# Mutating a minibinder against bacterial peptide deformylase

The target is bacterial peptide deformylase: MAVRPIVIYGDPVLREVSEKVENFDKELKNLVSNMVDTLKEAQGLGLAAVQIGVTKRVFIVDLSAVDITEKLRIFVNPEILDTSDESEYEEGCLSFPGIYQKITRPGKVKIKAFDIDGNAFELDITGLAARAILHEYDHLDGELFIDHMSTMTKTMLKGRLKKLQTTS

The starting binder, our first template: NELRELLVDITEAILATKFFKSQVQNAIEDIEDDGDDDAEDKIRKLRKIEKGVEKFLRRLHRLREILKEVMRQ

Folding the sequences together gives this model.
Amino acid sequence: MAVRPIVIYGDPVLREVSEKVENFDKELKNLVSNMVDTLKEAQGLGLAAVQIGVTKRVFIVDLSAVDITEKLRIFVNPEILDTSDESEYEEGCLSFPGIYQKITRPGKVKIKAFDIDGNAFELDITGLAARAILHEYDHLDGELFIDHMSTMTKTMLKGRLKKLQTTS
Amino acid sequence: NELRELLVDITEAILATKFFKSQVQNAIEDIEDDGDDDAEDKIRKLRKIEKGVEKFLRRLHRLREILKEVMRQ
Repeated sequence: MAVRPIVIYGDPVLREVSEKVENFDKELKNLVSNMVDTLKEAQGLGLAAVQIGVTKRVFIVDLSAVDITEKLRIFVNPEILDTSDESEYEEGCLSFPGIYQKITRPGKVKIKAFDIDGNAFELDITGLAARAILHEYDHLDGELFIDHMSTMTKTMLKGRLKKLQTTS
Repeated sequence: NELRELLVDITEAILATKFFKSQVQNAIEDIEDDGDDDAEDKIRKLRKIEKGVEKFLRRLHRLREILKEVMRQ
């Protein structure tokens, strides 16, 4: 469908709590199509709907980046069932262009969600994919990866973060 | 299998390289804030590193695509 502008840090929409998808319809399919086009253009690992300005509980993660037998997965109305195996690893976010930092979060996740057709599924995932899923899930609740940073790290990045906010 | 491990490894290398680029940008910001006499020279050299890293990232993405092509066979 179309590549959409990615919402950049400073826009208050990124702090909104996204709304549950009530209908698995053409509007949802169009939203996901735009998200997929936008993620591919940006060469990203994952994207939440709010990052293109739509406050719906939908995110996508390109699992094929770590497992060729997988594909880009669509998570509608996701629910985290369990997490474990905390570790520190590098993360970035398309809403924070050029900013990458080490973030502590779980390396294992059990998640349930609906696919684009409304069929329920569960995944038990580890590693980089698990971290990506949790990163995108946080977006649905207005939580950003900088919220996981230490005060010292945020201070180091203060100038760069301020520049993003003034251009939004 | 071994090809899957390579796919994970190259994806992690791309992420680590993006992190390194971000740290170079942090260093440039710090030097601009300090305003030392040799700041312009240091920034110029750091931007050369940054451009080299950007080139390396493009190659890593291409190598990952080649690996995916191999795995599809």

Every structure and outcome here comes from a computed model of the interface, not from measurement.

## L to K at position 15, Q to T at 23, E to W at 29

The binder's L15 rests against target Y89, E90 and Y100, while its Q23 grazes the surface and its E29 meets target R160 and K163. The variant comes out behind in the prediction, with no reliable placement. Putting a charge between two tyrosines may be costly, though the mutations are not tested separately.

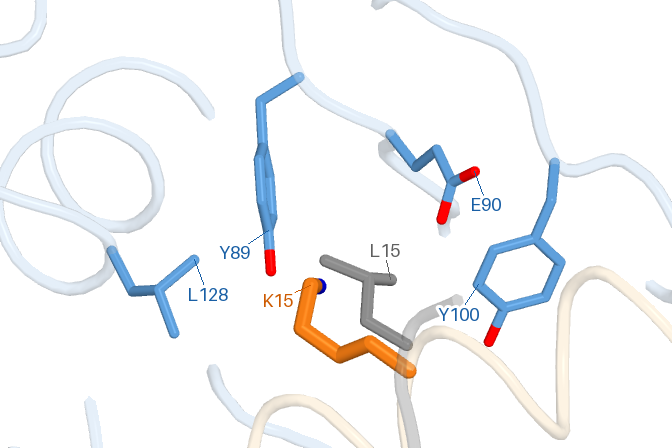
L to K at position 15 near target Y89, E90 and Y100, with the old side chain gray, the new one orange and target residues blue. Throughout, dashed lines are the polar contacts of just the one model drawn; some don't hold up in repeat predictions, and the text doesn't count them.

## R to L at position 4, L to R at 7, F to M at 19

Binder R4 forms a salt bridge with target D67, L7 lies along target residues 65 to 68, and F19 covers target E90 and residues 100 to 102. This variant falls far behind, and its position on the target is uncertain. Removing a charge pair while disturbing two packing sites is a plausible cause.

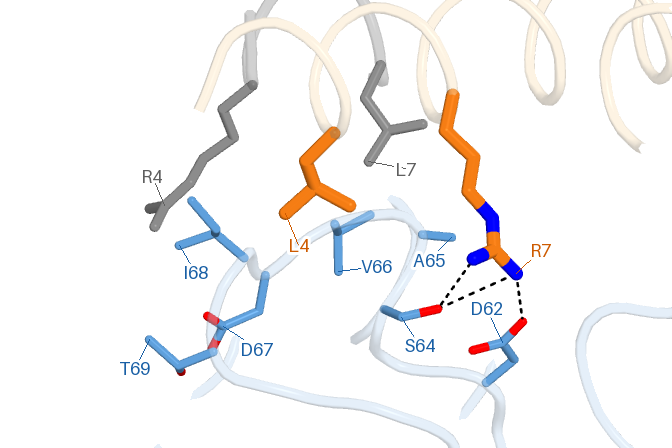
L to R at position 7 and R to L at 4, near target A65 to I68.

## K to R at position 18, F to Y at 19, E to D at 29

Binder K18 and F19 both touch target Y100, and E29 pairs with target K163. The prediction comes out about level, so the template stays. R18 adds a hydrogen bond to target Y100, Y19 keeps the ring's contacts, and the shorter D29 loses the salt bridge. Gain and loss may cancel.

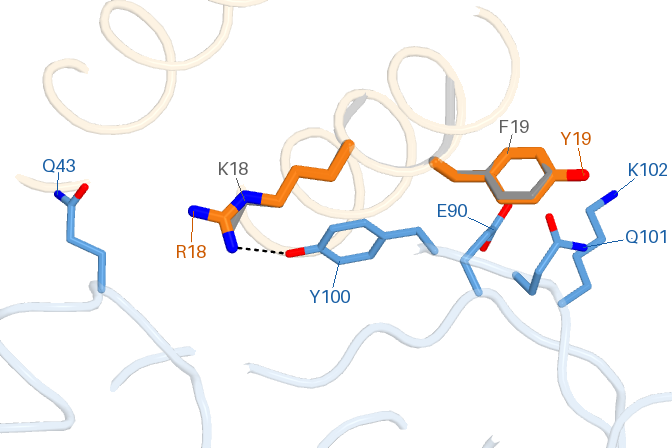
F to Y at position 19 and K to R at 18, near target Q43, E90 and Y100.

## F to K at position 19, H to N at 61, K to Y at 68

Binder F19 sits against the target's Y100 patch. On the second helix, H61 brushes target Q43 and K68 leans on target I68. The prediction puts this variant behind and cannot place it reliably. Losing the ring at 19 is one possible reason.

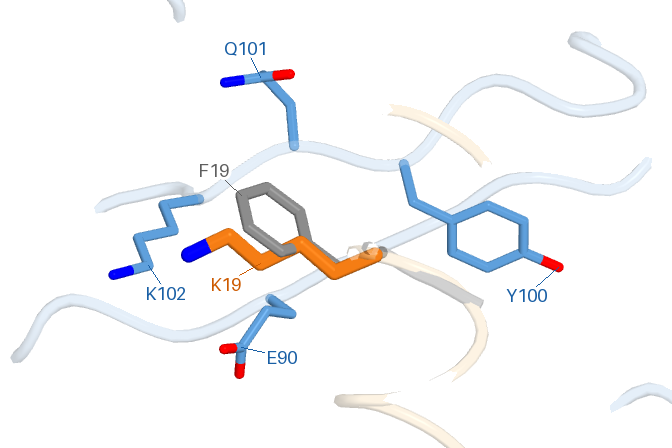
F to K at position 19, overlaid on the template's pose, near target E90, Y100, Q101 and K102.

## F to L at position 19, S to H at 22, E to Q at 29

Binder S22 hydrogen-bonds to target R160 and the backbone of G98 and Y100. It lies between F19, on target Y100, and E29, paired with target K163. The variant comes out behind, without a trustworthy pose. Histidine may be too bulky for serine's niche, although the other mutations could contribute.

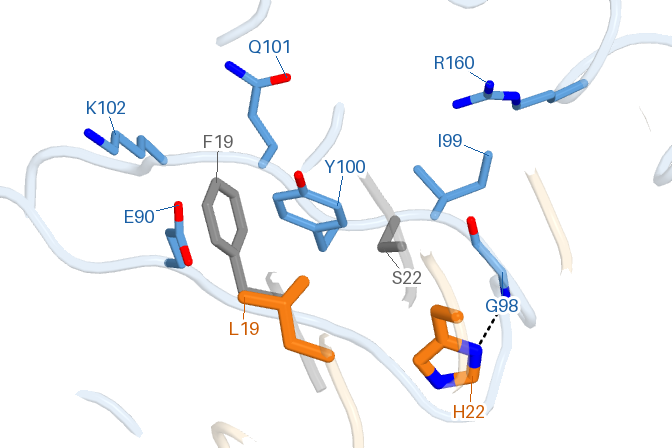
S to H at position 22 and F to L at 19, near target G98, Y100 and R160.

## K to R at position 18, R to E at 58

Binder K18 rests on target Y100, whereas R58 has no lasting contact. Variant and template finish about even. R18 packs where lysine did and E58 stays unengaged, so nothing is carried forward.

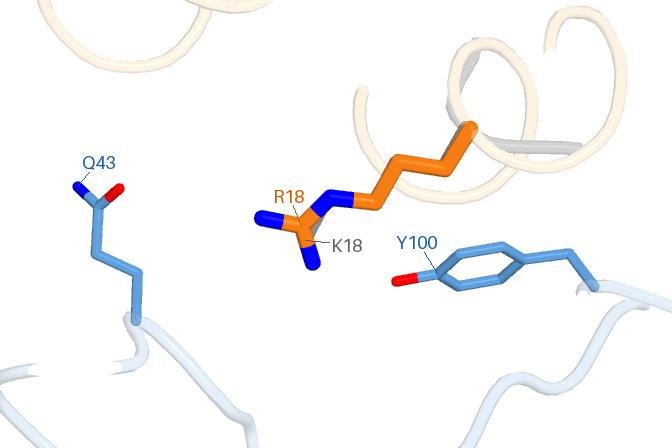
K to R at position 18, near target Q43 and Y100.

## R to K at position 4, Q to D at 25, E to R at 32

Binder R4 pairs with target D67, Q25 hydrogen-bonds and packs with target R160, and E32 skims target K163. The prediction hardly moves, and the template stands. K4 preserves the salt bridge, and R32 makes no steady contact. D25 gains a salt bridge to target R160 but loses the packing, perhaps an even trade.

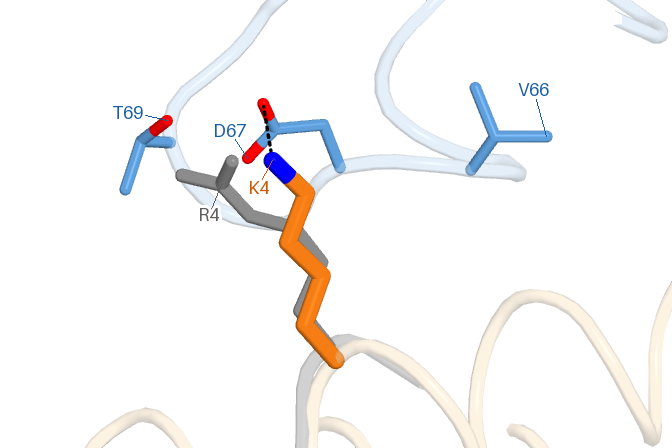
R to K at position 4, near target V66, D67 and T69.

## K to E at position 18, F to W at 19, N to W at 26

Binder K18 and F19 contact target Y100, and N26 hydrogen-bonds to target R160. This combination comes out behind, with no dependable bound arrangement. Two tryptophans may crowd the interface, but the charge reversal could also matter.

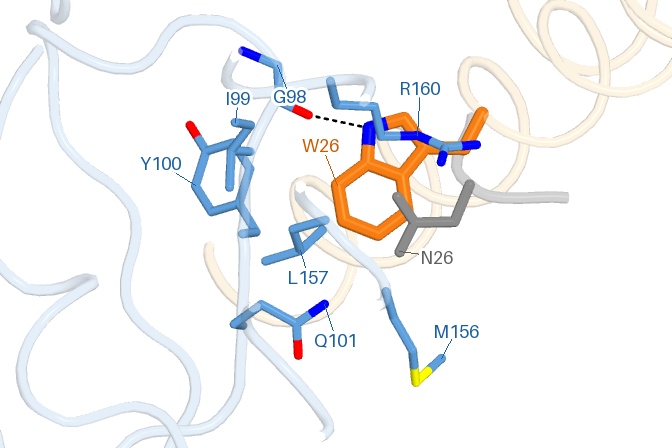
N to W at position 26, near target G98, M156, L157 and R160.

## Q to E at position 25, N to T at 26

Both binder amides hydrogen-bond to target R160. The variant comes out ahead in the prediction and becomes the template. E25 forms a salt bridge with that arginine while still packing against it, T26 keeps a hydrogen bond, and binder E29 now bonds to its backbone. Glutamate may help by combining aspartate's charge with glutamine's reach, though its effect is not separated from threonine's.

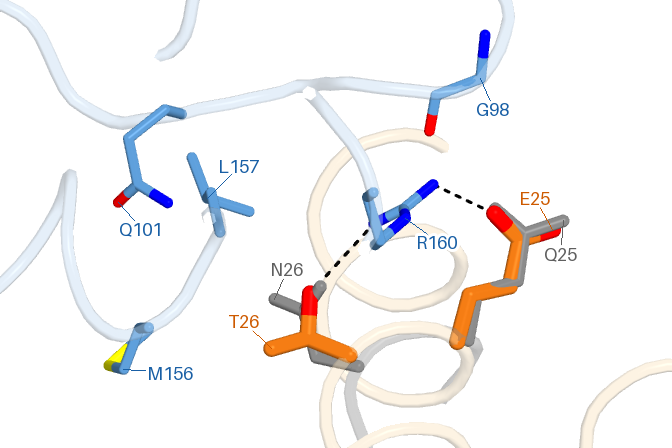
N to T at position 26 and Q to E at 25, near target M156, L157 and R160.

## F to Y at position 19, E to D at 29

Binder F19 covers target E90, Y100, Q101 and K102, while E29 engages target R160 and K163. The prediction places the pair ahead, and both are kept. Y19 has the same partners, and D29 retains the packing and salt bridge, so the contacts do not explain the gain. These mutations came out level alongside R18 on the starting template, which suggests that context matters.

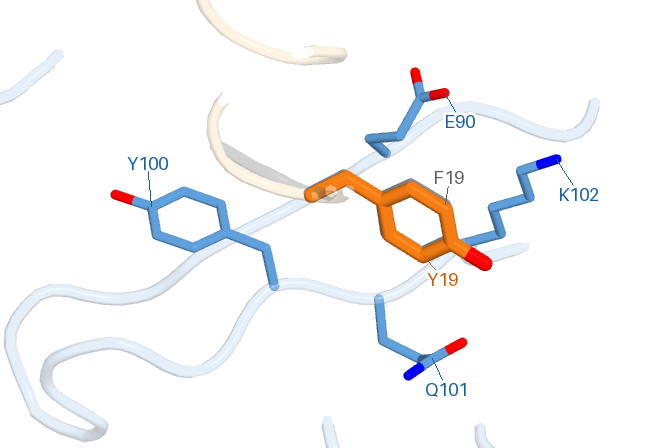
F to Y at position 19, near target E90, Y100, Q101 and K102.

## K to R at position 18, L to I at 57, H to F at 61

Binder K18 touches target Y100, while L57 and H61 have no steady partner. Out ahead in the prediction, this variant becomes the template. R18 adds a hydrogen bond to the backbone of target Q43, and F61 packs against the same residue. I57 stays clear, and binder T11 gains packing with target A65 and V66. Since earlier R18 variants came out level, R18 and F61 may work together.

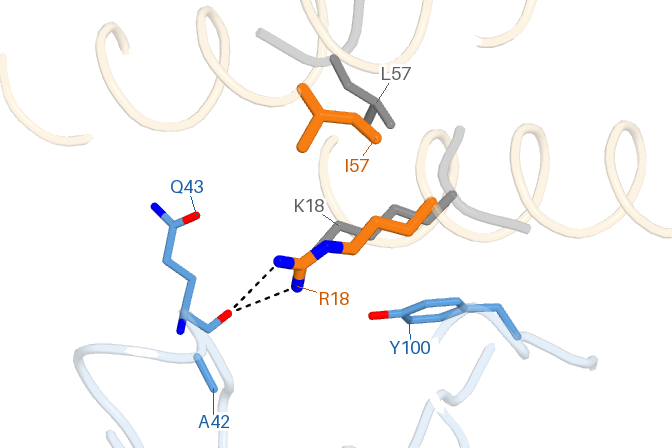
K to R at position 18 and L to I at 57, with target A42, Q43 and Y100.

## L to M at position 7, R to F at 72

Binder L7 spans target A65 to I68, and R72 also touches target I68. The variant trails the template. F72 extends to target T69 and E70, but M7 keeps only target A65, and binder T11 and L15 lose some packing. Branched leucine probably fits this stretch better than flexible methionine.

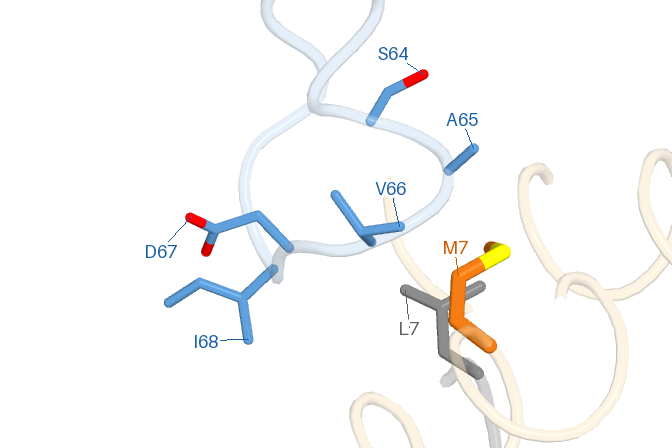
L to M at position 7, near target S64 to I68.

## E to Y at position 12, F to L at 61, R to Q at 72

Binder E12 hydrogen-bonds to target Y89, F61 rests on target Q43, and R72 meets target I68. Here the variant comes out behind. Y12 shifts its hydrogen bond to the backbone of target L128, and Q72 holds its contact, but L61 disengages and binder L7 and T11 lose some packing. Those losses may outweigh the tyrosine's new contacts.

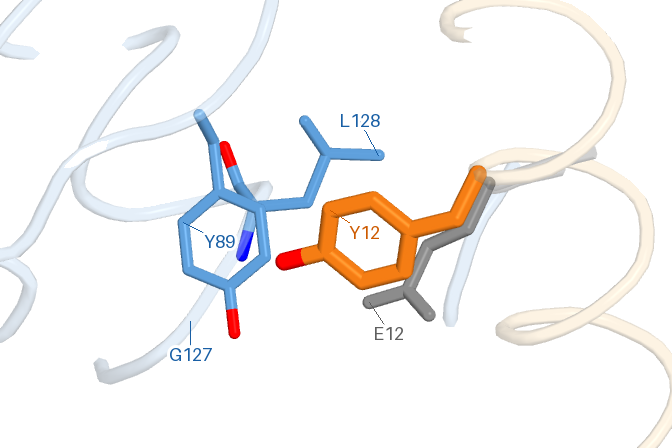
E to Y at position 12, near target Y89, G127 and L128.

## A to R at position 16, D to F at 29, M to L at 71

Binder A16 has no steady contact, D29 meets target R160 and K163, and M71 lies on target I68. Together the mutations come out ahead and enter the template. R16 hydrogen-bonds and packs with target Y89 and forms a salt bridge with E90. F29 lies on target G159 and R160, and L71 keeps methionine's partner. The added contacts seem to outweigh the salt bridges lost at binder positions 4 and 29.

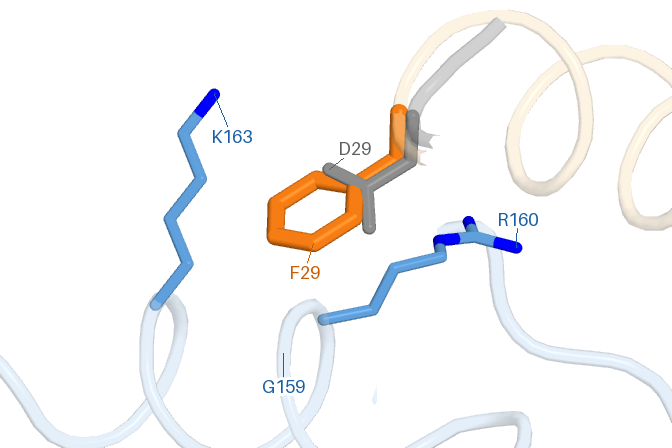
D to F at position 29, near target G159, R160 and K163.

## F to Y at position 20, F to D at 29

Binder F20 has no regular partner, and F29 covers target G159 and R160. The result is roughly a tie, leaving the template unchanged. Y20 stays unengaged, while D29 keeps the packing and regains target K163. Binder E12 and R16 each lose an interaction with target Y89. The ring at 29 appears dispensable.

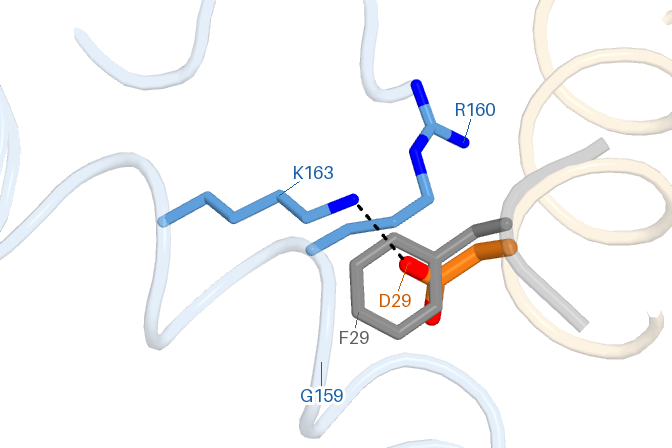
F to D at position 29, near target G159, R160 and K163.

## D to E at position 33, D to G at 37, F to I at 56

None of these binder residues holds steady contact with the target. The variant comes out about level and is not kept. The replacements make no lasting contact either, which probably explains the result.

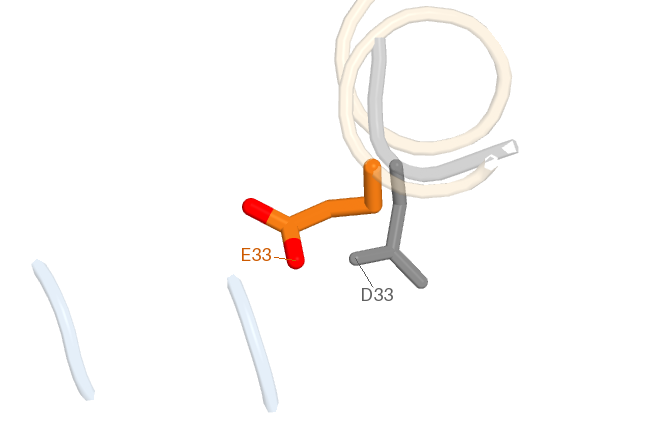
D to E at position 33, with no target residue close enough to draw.

## S to Q at position 22, F to S at 61

Binder S22 nestles against target G98 to Y100 and bonds to R160, while F61 touches target Q43. The prediction leaves this variant far behind, with no reliable pose. Glutamine, like histidine earlier, may overfill serine's space, and losing the ring at 61 may add to the cost.

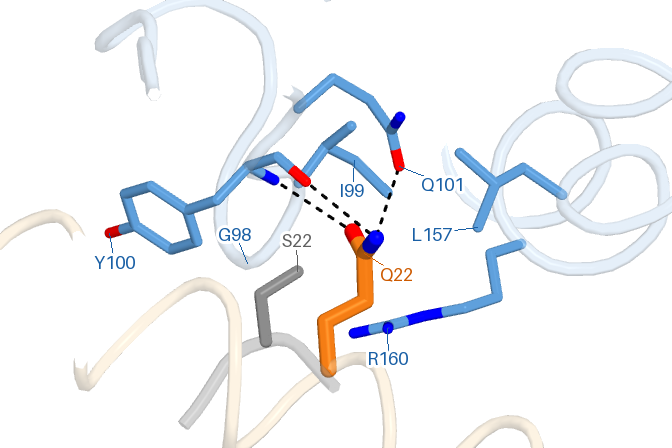
S to Q at position 22, near target G98, I99, Y100 and R160.

## The final design

The best design comes out far ahead of the start in the prediction, with a confidently modelled interface. It carries the new residues R16, R18, Y19, E25, T26, F29, I57, F61 and L71.

Its sequence: NELRELLVDITEAILRTRYFKSQVETAIFDIEDDGDDDAEDKIRKLRKIEKGVEKFIRRLFRLREILKEVLRQ

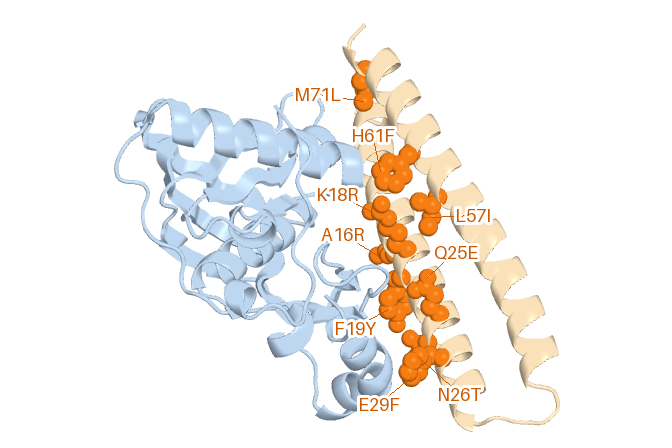
The final complex, with the target pale blue, the binder pale orange and side chains that differ from the start as orange spheres.

## What this target wants from a binder

The predictions favor a first helix that links three target patches. Against target A65 to I68, they favor leucine at binder position 7, supported by V8 and T11. Against target Y89, E90 and Y100, they favor glutamate at 12, leucine at 15, arginines at 16 and 18, and tyrosine at 19. Around target R160, they favor a small hydrogen-bonding serine at 22, glutamate at 25 and threonine at 26, while 29 accepts either aspartate or phenylalanine. The second helix contributes a ring at 61 against target Q43, and packing from 68, 71 and 72 against target I68.

The predictions argue against enlarging binder position 22, replacing L7, putting lysine at 15 or tryptophan at 26, shrinking F61, or straying from phenylalanine or tyrosine at 19. Because every variant combines mutations, each of these preferences remains an inference.